# Nanobody variants against a Leifsonia DsrE family protein

The target is a DsrE family protein from Leifsonia.

Target sequence: MNDVPGATSSSGVVVHLNDSDPAKHAAVLRNVSNLIDALEPETKIELVVHGPAISLLLPGSPHSETVRALQHRGLAVDACQNTLRGEHILPDRLIPDTVVVPSGIAHLVIRQREGWAYLHP

Starting nanobody, numbered sequentially rather than by an antibody scheme: EVQLVESGGRLVRTGGSLRLSCAASGSTSSIDFMGWFRQAPGKEREVVALIKVSNGRTWHADFVKGRFTISRDNAKNTVYLQMNSLKPEDTAVYYCAALDKESFELYWGQGTQVTVSS

Predicted complex (target, then binder):
Amino acid sequence: MNDVPGATSSSGVVVHLNDSDPAKHAAVLRNVSNLIDALEPETKIELVVHGPAISLLLPGSPHSETVRALQHRGLAVDACQNTLRGEHILPDRLIPDTVVVPSGIAHLVIRQREGWAYLHP
Amino acid sequence: EVQLVESGGRLVRTGGSLRLSCAASGSTSSIDFMGWFRQAPGKEREVVALIKVSNGRTWHADFVKGRFTISRDNAKNTVYLQMNSLKPEDTAVYYCAALDKESFELYWGQGTQVTVSS
Repeated sequence: MNDVPGATSSSGVVVHLNDSDPAKHAAVLRNVSNLIDALEPETKIELVVHGPAISLLLPGSPHSETVRALQHRGLAVDACQNTLRGEHILPDRLIPDTVVVPSGIAHLVIRQREGWAYLHP
Repeated sequence: EVQLVESGGRLVRTGGSLRLSCAASGSTSSIDFMGWFRQAPGKEREVVALIKVSNGRTWHADFVKGRFTISRDNAKNTVYLQMNSLKPEDTAVYYCAALDKESFELYWGQGTQVTVSS
């Protein structure tokens, strides 16, 4: 008997980041690394970045290479378009392979409605 | 602290092969993963391949798919990058990197130059 309808390879984890502190960035990235290690290899993991956290995705971030390493290990990174617009940041300034979503908050809701786990570490 | 020493970079012809080595020393028990990055002149440093120390799992960048293979000798704390079917586009300084699992900070080697001639 299937007791988790919709629990397919498309289900995943959405991780919420909205803090500007580089130490918080490091801690959340460590949490993502731990998730990659602990969960099934095909589990989808998205880091949703909005508001002050957008600094993580800029080339001057002390963690930009770590984000790139995590992306190659399967992490998807989503940047909030409303944040980009409000901060006057062109999408091509972001680290490569970042997905721009119309609204970070809305994306978190959409993923949860799709059965994804939500983490705000 | 972790120290990383790369070796093996040199001039090779298009289609050739090369093996890079990176020996880790110092506080190596805290290494989470090791890997290779590369940087061509005027470009940003980019991931080439990664290996997780605890279980040997590997990831390779798409642009090296099927040509480069990362491996590790657990007994020696050494990672290797086997580079086959080399192209002029692979010309870069190759850096070994290690992520410390306690500080979550990347440590870098000094780099080794790989040059692929046409």

All structures and binding effects described here are computed, not measured.

## CDR2 near target I36 and D37

Round 1 makes the change K52->N in the binder's CDR2, where the lysine forms a salt bridge with target D37 and lies close to the like charge of target R73. Upon this change, the complex is predicted to form far less readily, and the starting design remains the current lead. No reliable binding mode emerges. The shorter, neutral asparagine cannot keep the salt bridge, which probably matters more than any repulsion from target R73.

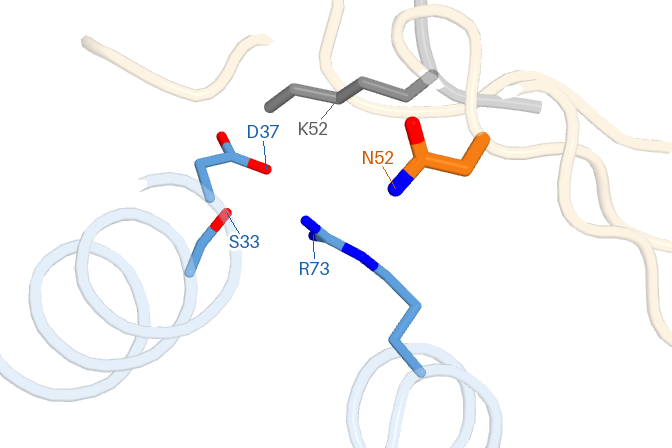
K52->N beside target S33, D37 and R73, with the old side chain in gray, the new one in orange and target residues in blue. Throughout, dashed lines are the polar contacts of just the one model drawn; some don't hold up in repeat predictions, and the text doesn't count them.

Round 2 tries R57->Y, replacing an arginine that only grazes target I36 and P41. Predicted binding worsens sharply, and the change is dropped. The variant cannot be placed on the target with confidence. Such light contacts do not explain the loss, though a rigid ring may fit poorly where a flexible chain lay.

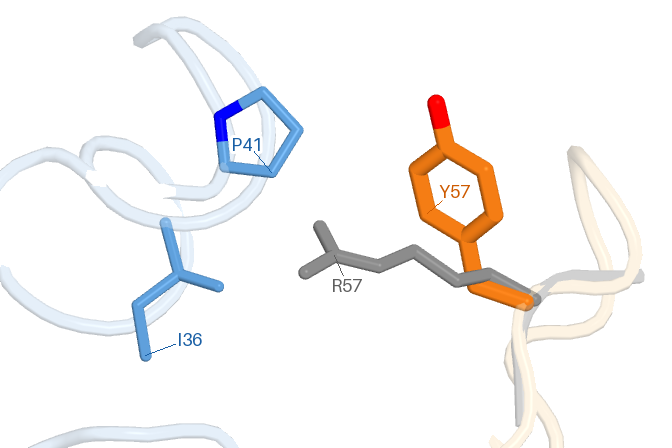
R57->Y overlaid on the lead's pose, with target I36 and P41.

## CDR3 around target R30

Round 3 introduces F104->M in CDR3, where the phenylalanine rests against target L29, R30, S33 and T66. The change seems to enhance predicted affinity, and this variant becomes the current lead. Methionine packs against target A26, L29 and R30 and makes a backbone hydrogen bond to target T66. Binder L99 also reaches target T66, while binder D32 gains a hydrogen bond to target S33 and a salt bridge with target R73. A slim, flexible side chain may let the loop settle closer to the target's helices.

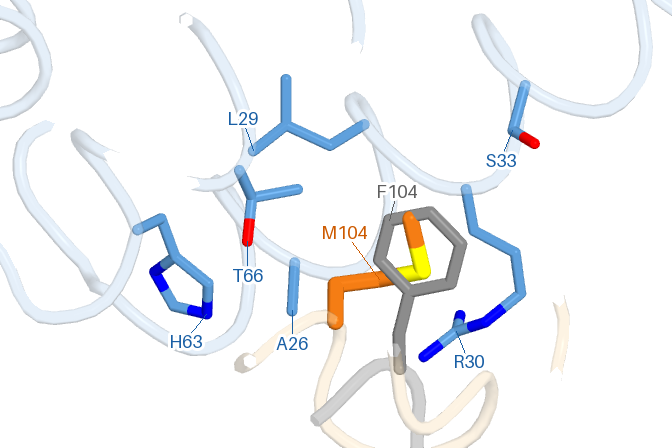
F104->M among target A26, L29, R30, S33 and T66.

Round 4 tests E102->I, at a residue whose backbone hydrogen-bonds to target R30. Modelled engagement is comparable to that of the current lead, which keeps E102. Isoleucine preserves the bond, although binder K52 stops packing against target D37. The side chain probably matters little because the contact runs through the main chain.

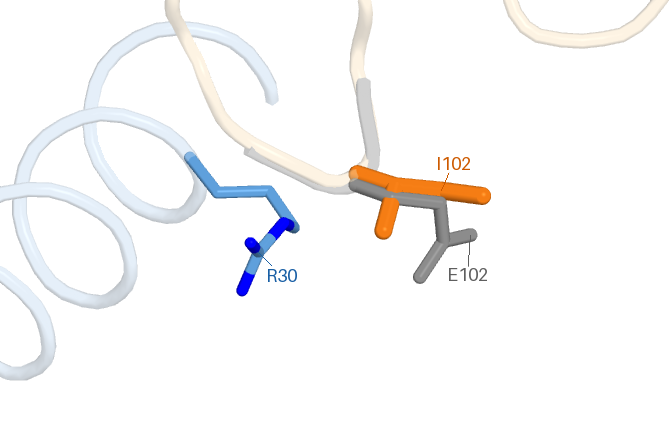
E102->I next to target R30.

## The target helix from E65 to R73

Round 5 makes L50->W in CDR2, where the leucine lies against target A69 and R73. With tryptophan, the complex is expected to form much less readily, so leucine stays. The variant has no dependable pose, suggesting that the indole is too bulky for the space against this helix.

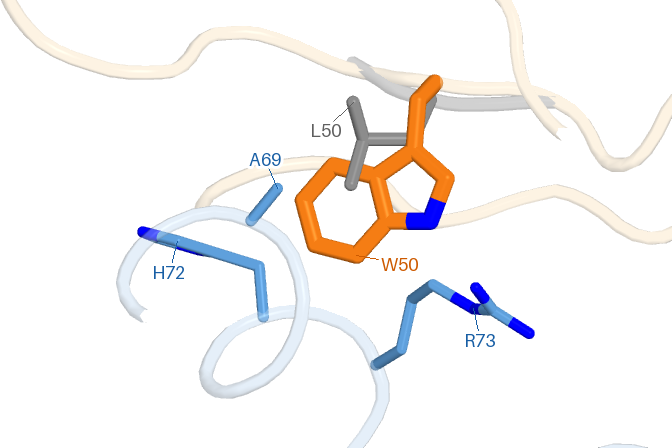
L50->W overlaid on the lead's pose, with target A69, H72 and R73.

Round 6 tries L106->Y, at a CDR3 leucine that contacts target E65. The predicted consequence is much worse binding, and the current lead stands. No convincing complex is modelled. Either the ring's size or its polar hydroxyl could be responsible.

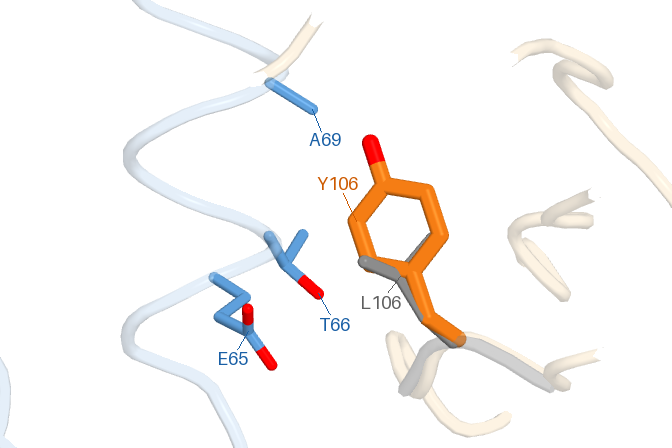
L106->Y overlaid on the lead's pose, with target E65, T66 and A69.

Round 7 tests L106->F, at the same leucine beside target E65. This appears to raise computed affinity, and F106 joins M104 in the current lead. The ring spreads over target E65, T66 and A69, while binder F37 gains packing against target E65 and binder M104 against target T66. The salt bridges from binder D32 to target R73 and from binder R45 to target E65 are lost, as is the contact of binder F33 with target A69. Since a ring fits here, tyrosine's problem is probably its hydroxyl, which may be crowded or buried without a partner.

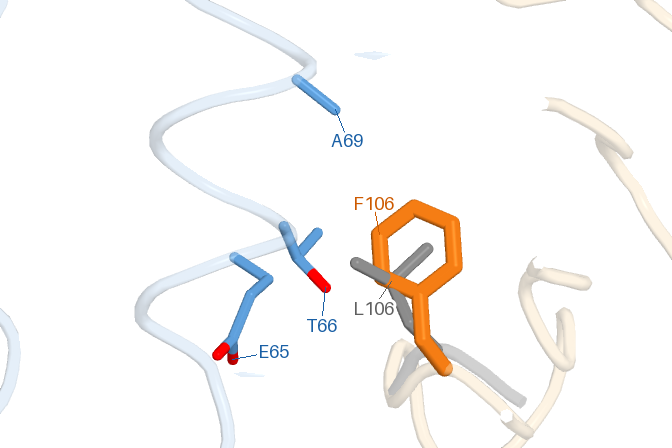
L106->F against target E65, T66 and A69.

## CDR3 between target R30 and T66

Round 8 introduces M104->L. The methionine now touches target A26, L29, R30 and T66, with a backbone hydrogen bond to the last. Predicted engagement falls far below that of the current lead, and methionine is kept. The variant finds no well-defined pose. Leucine is similarly sized and hydrophobic, so its branched shape is the likely difficulty.

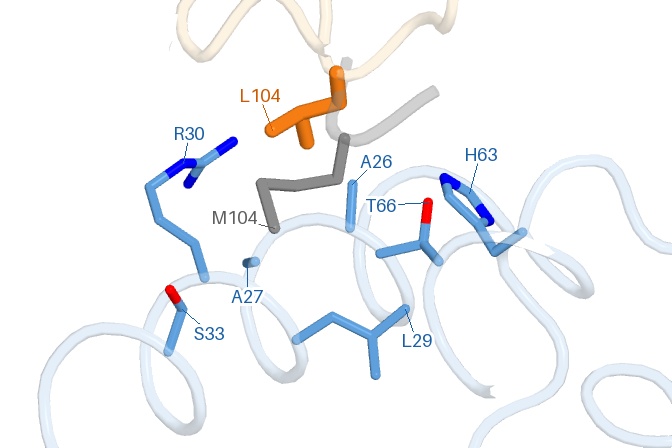
M104->L overlaid on the lead's pose, with target A26, L29, R30 and T66.

Round 9 makes M104->V, replacing the same methionine between target L29 and T66. Upon this change, the modelled complex forms far less readily, and the lead is unchanged. Valine keeps the backbone bond and the packing against target A26, L29 and R30, but no longer packs against target T66. Binder K101 loses its backbone bond to target R30, while binder E105 gains contact with target H63. Valine seems too short to span the site.

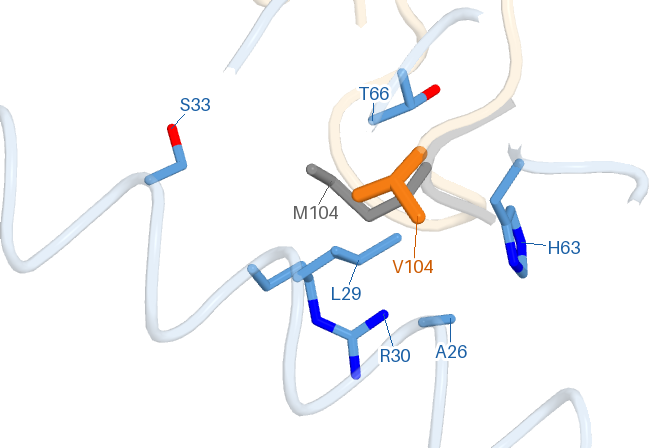
M104->V among target A26, L29, R30, H63 and T66.

Round 10 tries L99->T, at a leucine that leans on target T66. Computed binding worsens greatly, so L99 stays. Threonine only brushes target T66, and binder K101 again loses its bond to target R30. Binder F33 and L50 gain packing against target A69 and R73 respectively, and binder R57 hydrogen-bonds to the backbone of target I36. These gains apparently cannot offset a smaller, more polar residue supporting CDR3.

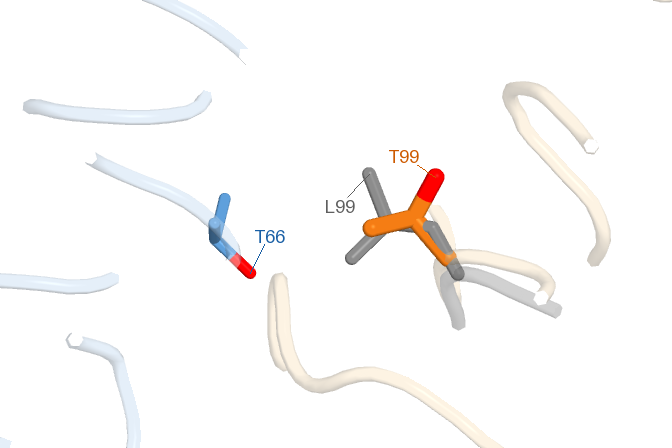
L99->T beside target T66.

Round 11 tests M104->Y, at the methionine spanning target A26, L29, R30 and T66. The change seems to diminish predicted affinity severely and is not kept. The binder takes a different pose, with tyrosine against target P52, I54, S55 and E87 and hydrogen-bonded to the last. The ring probably does not fit the original site, and its new contacts reflect displacement.

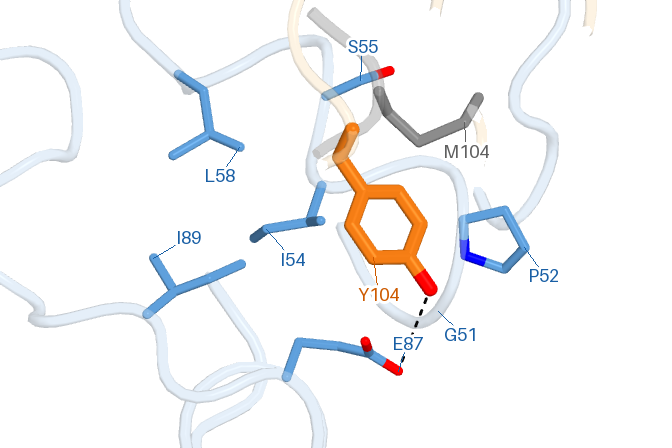
M104->Y with the lead overlaid on the variant's pose, near target P52, I54, S55 and E87.

Round 12 introduces K101->R, where the lysine's backbone hydrogen-bonds to target R30. Predicted engagement is about level with the current lead, which retains lysine. Arginine keeps that bond, packs against target R30 and adds a hydrogen bond to target N34. It also brings its positive charge close to target R30, which may cancel the gains.

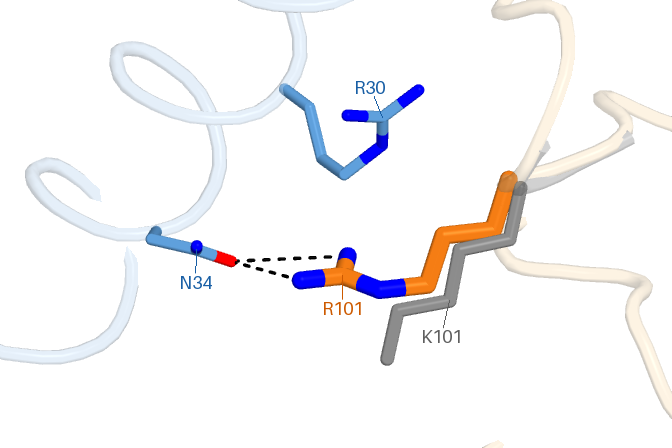
K101->R with target R30 and N34.

## CDR1 and the CDR3 contact with target H63

Round 13 makes D32->M in CDR1, where the aspartate now has only a glancing contact with target S33. With methionine, the complex is predicted to form much less readily, and D32 remains. No trustworthy pose results. The lead's contacts offer little explanation, though aspartate may help shape the loop or suit the charge of nearby target R73.

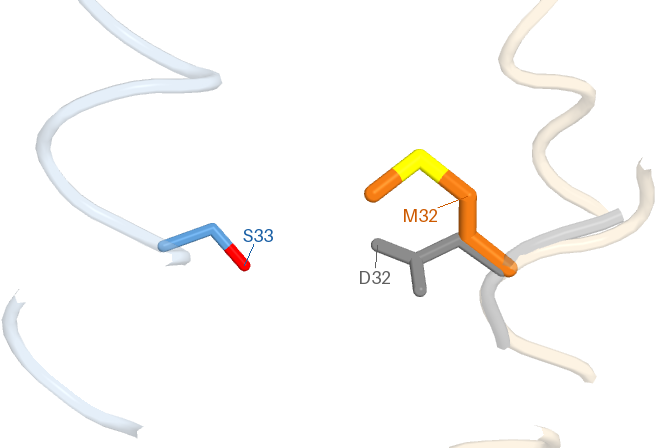
D32->M overlaid on the lead's pose, with target S33.

Round 14 tries S103->G, at a CDR3 serine with a backbone hydrogen bond to target H63. Binding is predicted to be far worse, and the change is set aside. The variant's placement is uncertain. Glycine could in principle make the same bond, so its extra flexibility may be unsettling the loop beside binder M104.

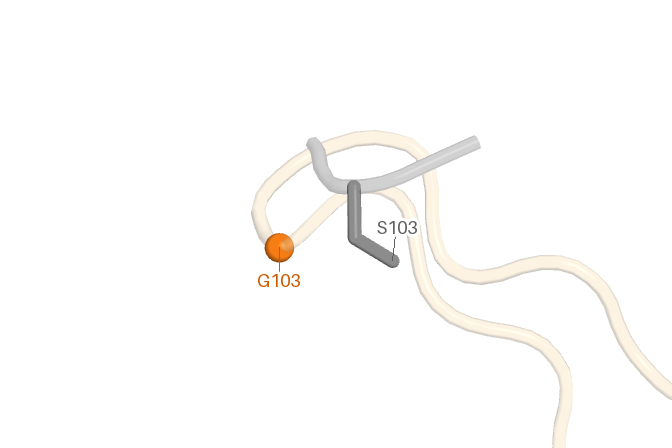
S103->G, with no target residue close enough to be drawn.

Round 15 tests F33->L in CDR1, where the phenylalanine lies against target R73. The change seems to enhance modelled affinity, and L33 enters the current lead alongside M104 and F106. Leucine touches the same arginine, so the contacts do not explain the gain. A smaller hydrophobic side chain may simply fit with less strain.

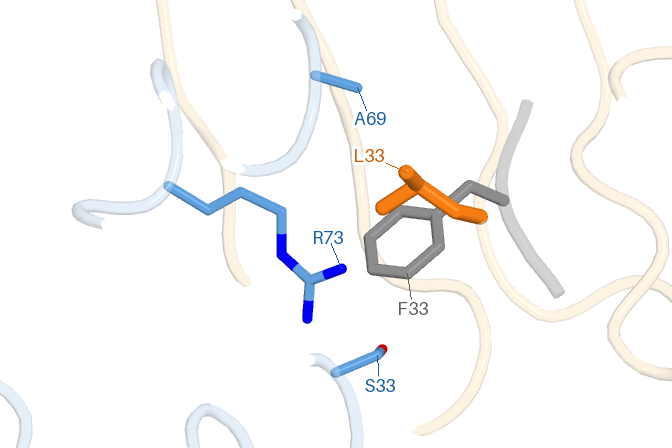
F33->L near target S33, A69 and R73.

## CDR2 and CDR3 across the helical face

Round 16 introduces S54->A, at a CDR2 serine with no lasting target contact. Computed engagement is comparable to that of the current lead, and serine is retained. Alanine makes no steady contact either, which probably explains the tolerance.

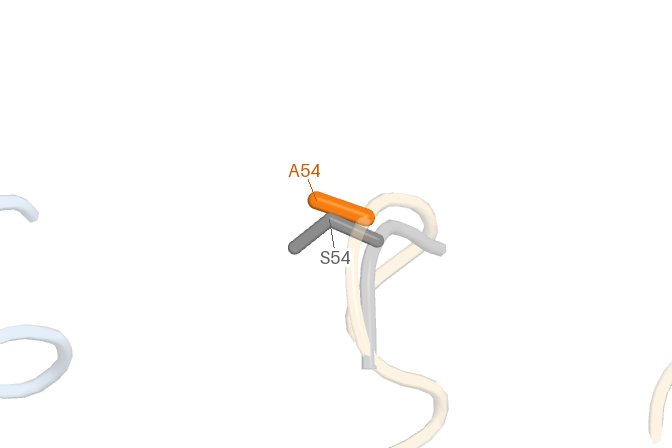
S54->A, with no target residue near enough to show.

Round 17 makes L50->Y, at the leucine covering target A69 and R73. Upon this change, the complex is expected to form far less readily, so L50 stays. Tyrosine keeps target A69 but trades target R73 for H72, and binder framework residue V47 loses contact with target R68. As with tryptophan, a large ring probably crowds the helix.

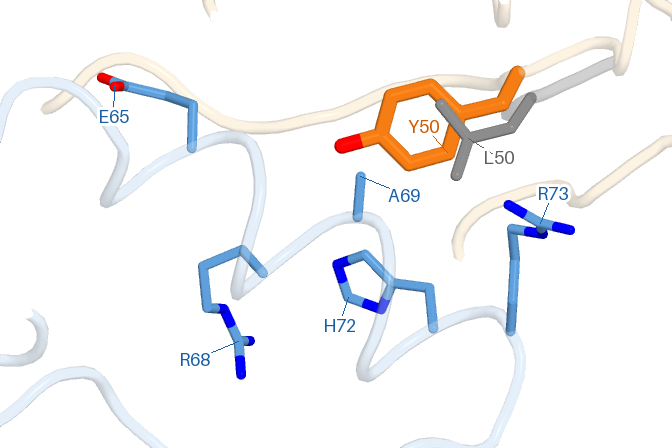
L50->Y with target R68, A69, H72 and R73.

Round 18 tries M104->Y on the lead that now carries L33, where methionine still contacts target A26, L29, R30 and T66. Predicted binding worsens steeply, and the change is dropped. The pose again shifts, putting tyrosine against target P52, I54, S55 and E87, this time without the hydrogen bond. Binder L33 apparently does nothing to make room for the ring.

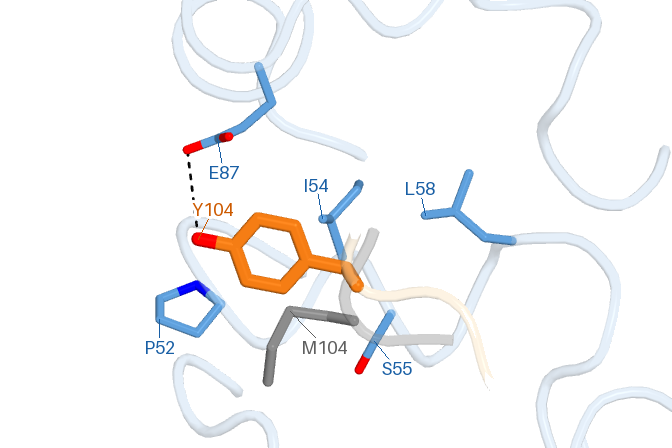
M104->Y with the lead overlaid on the variant's pose, showing target P52, I54, S55, L58 and E87.

## The whole interface

The best design overall carries F33->L + F104->M + L106->F. It is predicted to bind far better than the start, and its interface is modelled with confidence.

Final sequence: EVQLVESGGRLVRTGGSLRLSCAASGSTSSIDLMGWFRQAPGKEREVVALIKVSNGRTWHADFVKGRFTISRDNAKNTVYLQMNSLKPEDTAVYYCAALDKESMEFYWGQGTQVTVSS

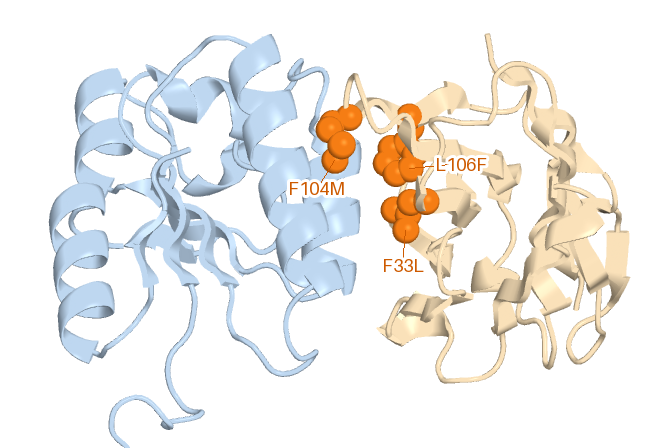
The whole final complex, with the target in pale blue, the binder in pale orange and side chains that differ from the start as orange spheres.

The predictions favor a binder that covers the target's helices with closely fitted hydrophobic side chains. In CDR3, this means unbranched methionine at 104 spanning target A26, L29, R30 and T66, phenylalanine at 106 over target E65, T66 and A69, and leucine at 99 against target T66. Leucines at binder 33 and 50 suit the patch around target R73, while binder F37, V47, W59 and W108, none of them varied, add packing along the same helix.

Among the binder's polar residues, the predictions favor K52 paired with target D37, and keeping R57, D32 and S103 despite their modest contacts. Binder positions 101 and 102, which hold target R30 through backbone bonds, tolerate the changes tried, as does 54. The changes to avoid are large aromatics at 50, tyrosine at 106, branched or aromatic residues at 104, threonine at 99, glycine at 103 and a short neutral residue in place of K52.